# Substitutions in a minibinder against a bacterial RES domain-containing protein

Target, RES domain-containing protein: MIESPQPGLYRTTAPYPGQEQAIPAGVLVYVGTRDGGVPFVVRPGQNRRNRWFWGEPVVVLRAPSWAATLKRLPTEGFYTLPEELKVNGGRWLKNAIVQLGYNGEGRGILFVAEDHADEPRNVLVFAERGVLIDDALLARLVWAPILPTRADEPTG

Starting minibinder: GRRRWRYVLETTAIVTVSAKATLTDLQIEALYIAYAAVREKNGDDDPYFGPLNYKYVITIRLLKDDEERGTKTYEFDIIVYEPEDDN

Predicted complex (target, then binder):
Amino acid sequence: MIESPQPGLYRTTAPYPGQEQAIPAGVLVYVGTRDGGVPFVVRPGQNRRNRWFWGEPVVVLRAPSWAATLKRLPTEGFYTLPEELKVNGGRWLKNAIVQLGYNGEGRGILFVAEDHADEPRNVLVFAERGVLIDDALLARLVWAPILPTRADEPTG
Amino acid sequence: GRRRWRYVLETTAIVTVSAKATLTDLQIEALYIAYAAVREKNGDDDPYFGPLNYKYVITIRLLKDDEERGTKTYEFDIIVYEPEDDN
């Protein structure tokens, strides 16, 4: 049962009514809730080291028909690759650990974890530059395993 | 390139998992523990999103092997570093 939109990242497919310039179609937005469960929509502003900071305006979500057009995106976090991915100058193996982010248009970007053989075991450094992926691969990313003590899996 | 790293935090957790958990499973659990700790330290009143492009130094120590239940208990110790050039 959903009393308010699920908080998370979305890609718009239509302009927000009355705020079309601020929130056009084809962009990344965050949907959240404020005090009292009032939903809001915000676009990302500045990006620093692949981390988005919220921009302006923050719009109170009062358009349920528009909200129904939003495309839910998998949450940011750690995933594993469902198959080998061929990239510039190399390849990322199936089950490689990746971090998922998004550009301003809500397109998925993967950052692979790199092992460092000349450091202690279990050192993971994520690549500085990401690889843009299409929606088909985005939908197939495997959310990282859930430990057996959890009751439910997060939806991604 | 040779990146410079700045200490962010160290966090520790004790987790019981299936004895069948792979090293990758353990690494991912450690990453989520560290990710949560970093988000909490940042005091994110605003929802931030996107990868935290950090270096994670993960120590995994087996504390208990419960053969009857098919579980193992590990202590994770994770040190997190961020790149110094963060404009």

All structures and binding outcomes were predicted from models of the interface, and none was measured.

## L31Y and K55F

In the starting design, the initial template, helix residue L31 contacted target F78, L124 and F126, while strand residue K55 lay against target V123 and V125. Predicted affinity fell sharply. The mutant could not be placed reliably, perhaps because tyrosine was too bulky and polar for the hydrophobic patch, although K55F could have contributed.

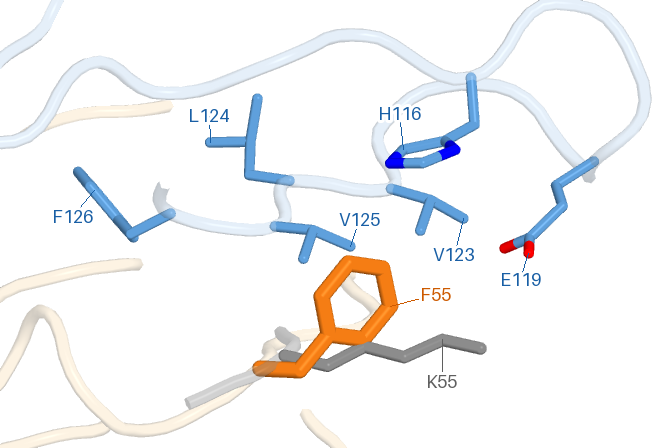
K55F, overlaid on the template's pose near target V123 and V125, with the old side chain gray, the new one orange and target residues blue. These views use one predicted model apiece and draw its polar contacts as dashes; some don't hold up in repeat predictions, and the text doesn't count them.

## L31K and K55R

The same two binder residues, both touching hydrophobic target side chains, were replaced again. This pair was predicted to weaken binding severely. No dependable pose emerged. Since K55R was conservative, burying a charge at position 31 seemed the likelier cause.

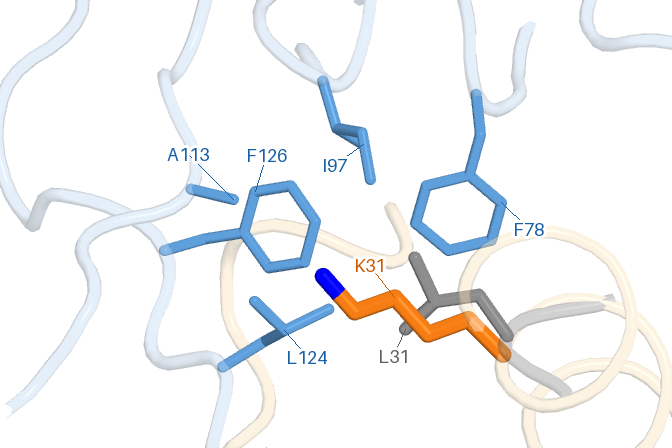
L31K, overlaid on the template's pose, with target F78, L124 and F126.

## R3N and P47L

In the binder's loops, R3 hydrogen-bonded to the target F126 backbone and paired with target E128, while P47 touched target W54. The substitutions were predicted to be tolerated, and the template stayed. N3 made no lasting contact and L47 met W54 without the former hydrogen bond, suggesting that these polar interactions were dispensable.

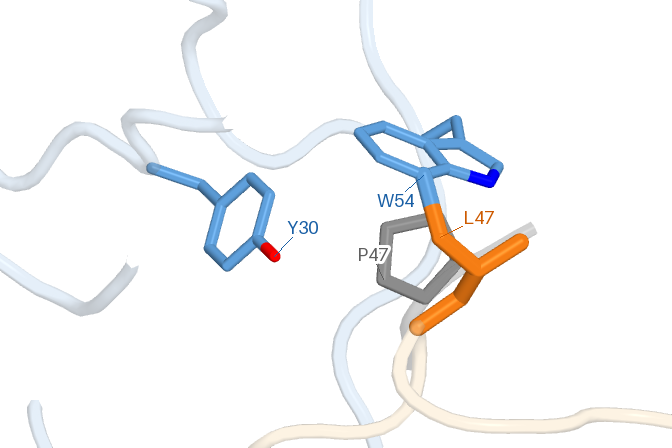
P47L beside target Y30 and W54.

## F49W and P51I

Binder loop residue F49 nestled among target L9, L28, P44, W52 and W54, and P51 touched target N50, Q99, G101 and F111. Predicted affinity hardly moved, so neither substitution was kept. W49 added target Y30 but lost a backbone hydrogen bond to W52, while I51 touched target G77 and bonded to Q99. Gains and losses may have cancelled.

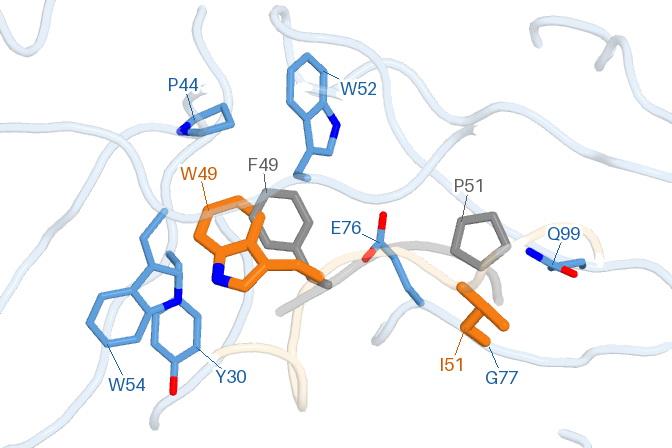
F49W and P51I with target Y30, W52, G77 and Q99.

## Y32V and L52D

Y32, on the binder helix, contacted target F78, W143 and A144 and hydrogen-bonded to the F78 backbone. Loop residue L52 touched target R51. The pair was predicted to be highly damaging, and the mutant's placement was uncertain. Valine probably lacked the reach of tyrosine, though the new loop charge could also have been responsible.

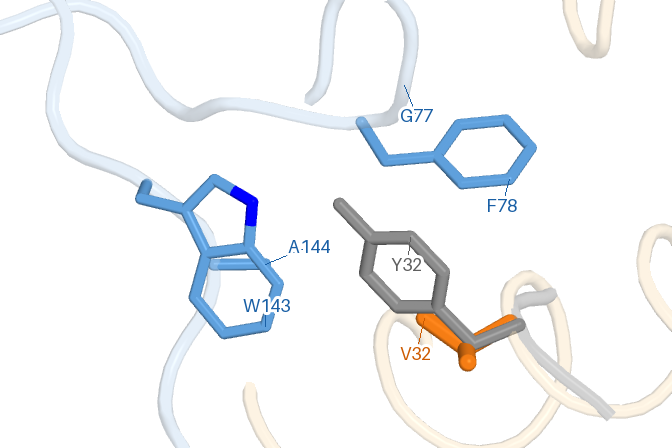
Y32V, overlaid on the template's pose, near target F78 and W143.

## E29G and D85L

Binder helix residue E29 only grazed target L147, as tail residue D85 did target R49. Predicted affinity held steady, and the template was unchanged. G29 remained marginal and L85 rested against R49, apparently too peripheral a contact to matter much.

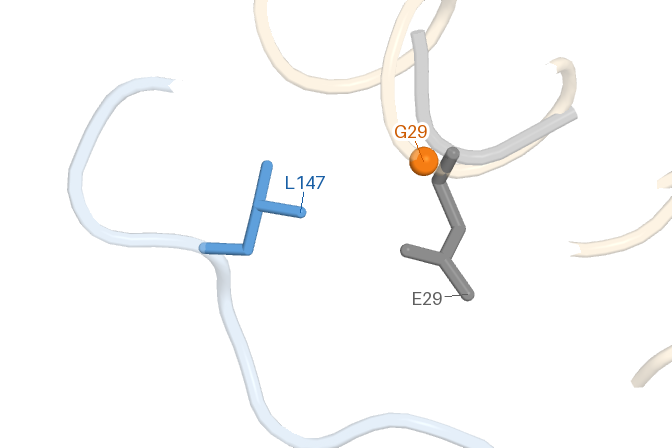
E29G near target L147.

## E82D and D85N

Both acidic residues, near the binder's C-terminus, lay just within reach of target R49. The mutant was predicted to bind about as well as the template and was set aside. D82 formed a salt bridge with R49, while N85 had no persistent contact. Competition from water may have limited the ion pair's value.

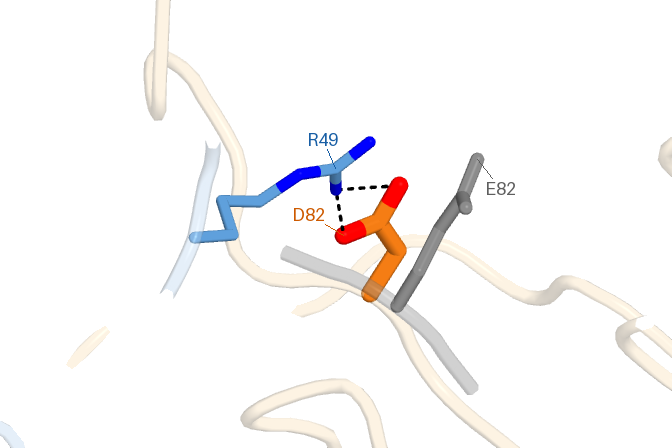
E82D beside target R49.

## L31M and Y56V

Binder L31 sat against target F78, L124 and F126, while strand residue Y56 touched F126 and paired its backbone with L124. Predicted affinity decreased. M31 kept all three partners and V56 kept the backbone bond, but V56 lost F126 and binder Y32 lost target W143 and A144. Looser packing was a plausible cause.

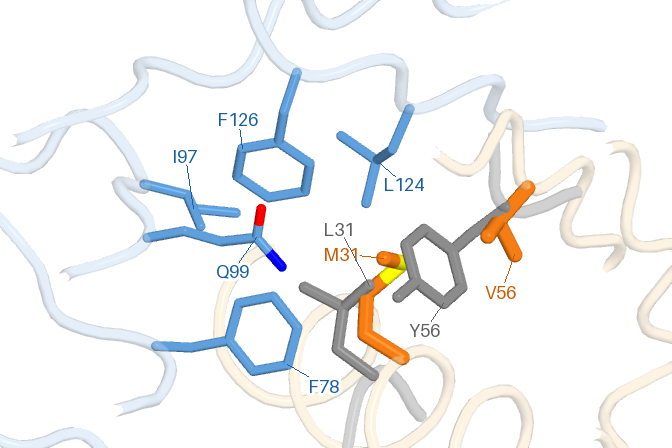
L31M and Y56V with target F78, L124 and F126.

## Y56I and D85N

Binder Y56 contacted target L124 and F126, and D85 brushed target R49. These substitutions were predicted to be tolerated but were not adopted. I56 retained the backbone bond without touching F126. The ring therefore seemed dispensable, hinting that the previous mutant suffered from methionine at 31 or from valine's smaller size.

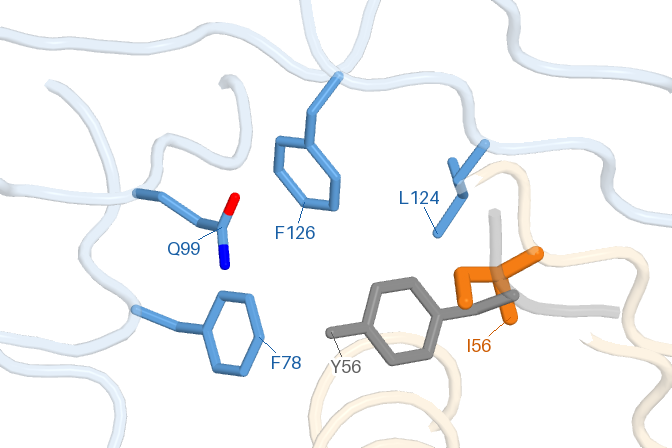
Y56I near target L124 and F126.

## I28E and E82R

Binder helix residue I28 lay against target I97, A144 and P145, while E82 skimmed target R49. Predicted affinity fell steeply. No reliable complex was obtained. A carboxylate probably suited the nonpolar patch poorly, and R82 may also have repelled R49.

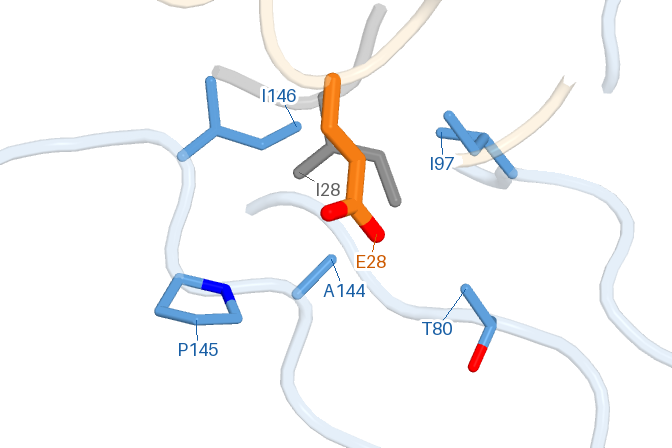
I28E with target I97, A144 and P145.

## R3L and G50Q

Binder R3 engaged target F126 and E128, whereas loop residue G50 scarcely reached target N50 and E76. Predicted affinity was essentially unchanged, as was the template. L3 disengaged, while Q50 contacted E76 and hydrogen-bonded to the target G77 backbone. Again, R3 appeared inessential.

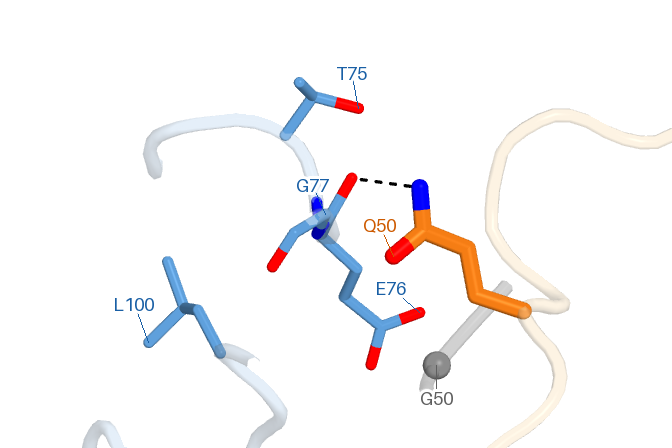
G50Q near target E76 and G77, with the old binder overlaid on the new pose.

## D46S and Y48F

In the binder loop, D46 touched target W54, and Y48 rested on target R51 and F53. The pair was predicted to strengthen binding and became the template.

The loop rearranged. F48 entered the pocket previously held by binder F49, contacting target L9, L28, Y30, R43, P44 and W52. F49 now reached target E76 and G77, and S46 hydrogen-bonded to the target W52 backbone. Losing the hydroxyl may have eased burial of the ring while serine braced the loop, but neither substitution was tested alone.

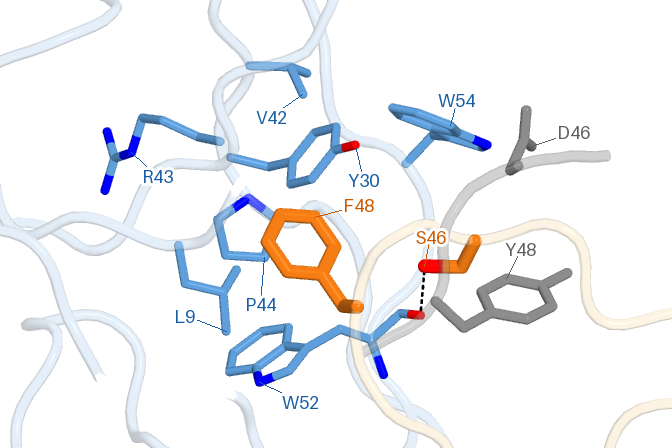
Y48F and D46S with target L9, Y30, P44, W52 and W54.

## D25Q and E29L

On the new template's helix, D25 had no stable target contact and E29 formed a salt bridge with target R150. Predicted affinity rose, and both substitutions were carried forward. L29 traded the ion pair for contact with target I146, while Q25 remained unengaged. Added hydrophobic contact or the removal of two negative charges could have helped.

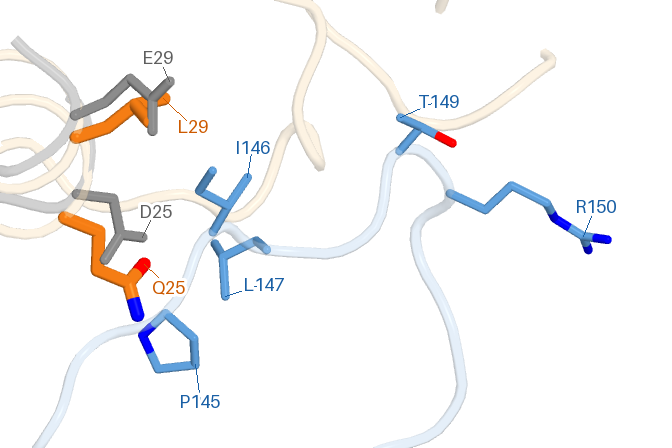
E29L and D25Q near target I146, L147 and R150.

## N53F and Y56W

Binder loop residue N53 hydrogen-bonded to target N50 and the E128 backbone and touched target F111 and F126. Binder Y56 also met F126. The substitutions were predicted to impair binding greatly. W56 gained contact with target F78, but F53 made only glancing contacts and binder L31 lost F126. The larger rings probably disrupted both hydrogen bonding and neighboring packing.

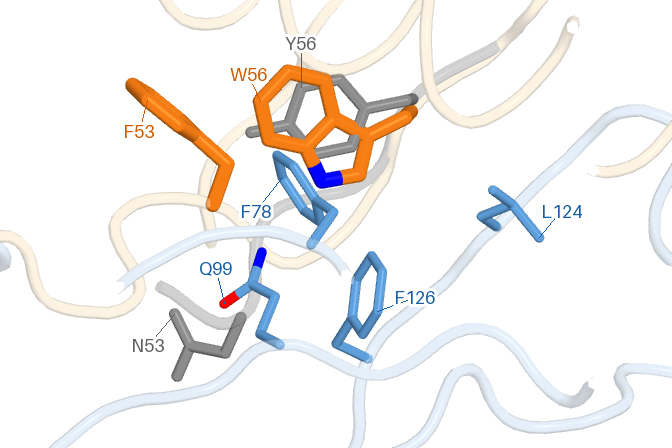
N53F and Y56W near target F78 and F126, with the old binder overlaid on the new pose.

## N53V and K55Q

Binder N53, bonded to target N50 and E128, was replaced together with K55, which touched target V125. A large decrease in predicted affinity followed. Q55 contacted target V123 and V125, whereas V53 lost both hydrogen bonds and binder P51 lost its bond to target Q99. This implicated the asparagine without isolating it.

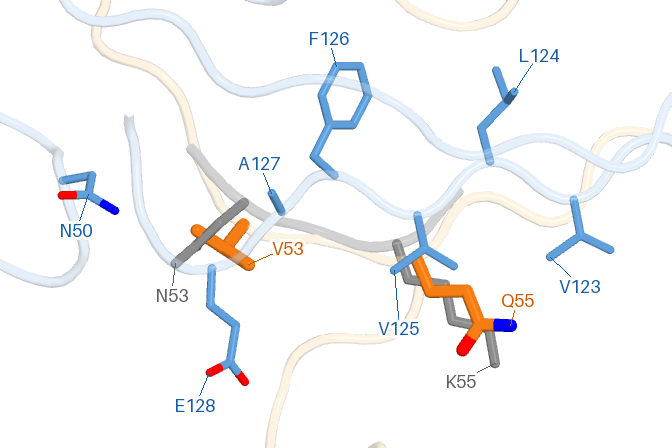
N53V and K55Q with target N50, V123, V125 and E128.

## D44E and F48M

Binder loop residue D44 paired with target R51, and F48 filled the pocket around target L9, Y30 and W52. The mutant was predicted to bind more weakly. E44 preserved the salt bridge, but M48 left the pocket for target E76, and binder S46 lost its bond to W52. Flexible methionine seemed a poor replacement for the flat ring.

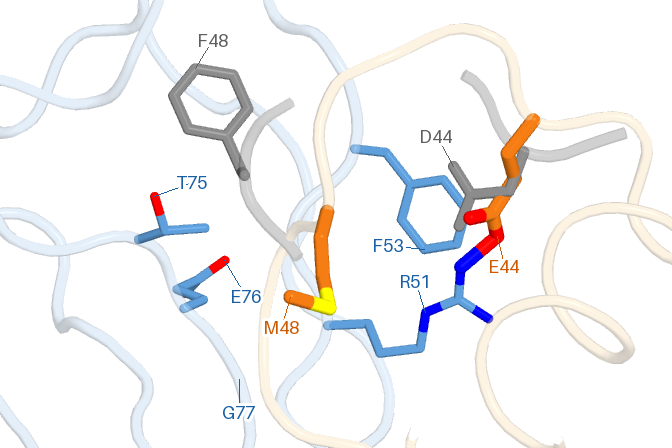
F48M and D44E near target R51 and E76, with the old binder overlaid on the new pose.

## P47W and N53M

Binder P47 lay against target Y30 and W54, and N53 bonded to target N50 and E128. Together the substitutions were predicted to be damaging. W47 shifted to target F53, while M53 touched target F111 and E128 without hydrogen bonds. Losing either proline's rigidity or asparagine's amide could have unsettled the loop.

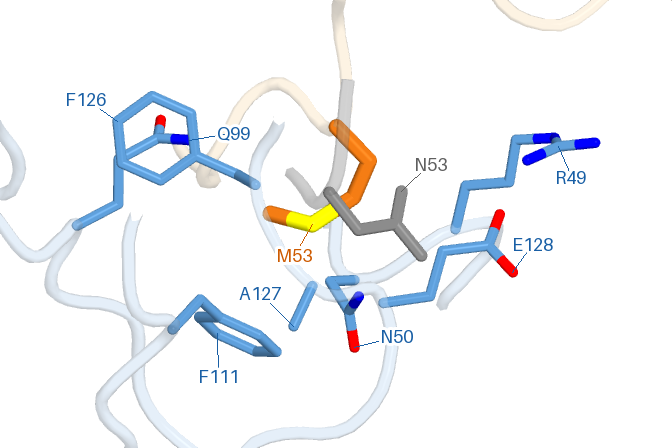
N53M with target N50, F111 and E128.

## Q27K and Y32R

On the binder helix, Q27 contacted target I97 and L124, while Y32 touched target F78 and W143 and bonded to the F78 backbone. Predicted affinity increased, making this mutant the template. K27 formed a salt bridge with target D115 and touched target I97 and N122. R32 hydrogen-bonded to the backbones of both F78 and W143. Both long side chains appeared to combine packing with well-placed polar tips, though their separate contributions were unknown.

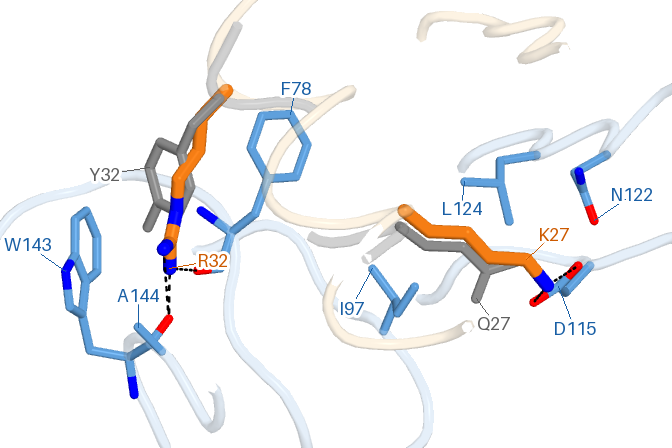
Y32R and Q27K with target F78, I97, D115 and W143.

## Final design: D25Q, Q27K, E29L, Y32R, D46S and Y48F

This last template was the best overall, with a confidently modelled interface and far higher predicted affinity than the start.

Final sequence: GRRRWRYVLETTAIVTVSAKATLTQLKILALRIAYAAVREKNGDDSPFFGPLNYKYVITIRLLKDDEERGTKTYEFDIIVYEPEDDN

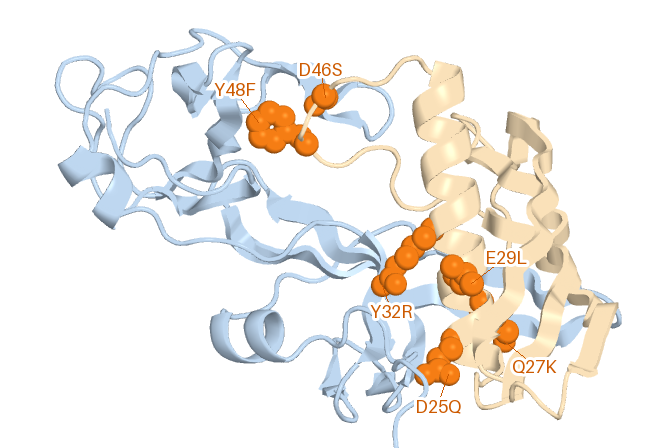
The final complex, with the target pale blue, the binder pale orange and substituted side chains as orange spheres.

In the binder loop, the predictions favored phenylalanine at 48 for the pocket around target L9, Y30 and W52, accompanied by serine at 46. On the helix, they favored aliphatic I28 and L31 against target I97, F78, L124 and F126, long basic residues at 27 and 32, and neutral Q25 and L29. Binder positions 54, 56 and 58 paired through their backbones with target F126, L124 and N122.

Substitutions to avoid, each tested only within a pair, included charge at binder 28 or 31, tyrosine at 31, valine at 32 and methionine at 48. Asparagine also looked worth keeping at 53. Although its hydrogen bonds were absent from the final model, every mutant with a hydrophobic residue there had lower predicted affinity.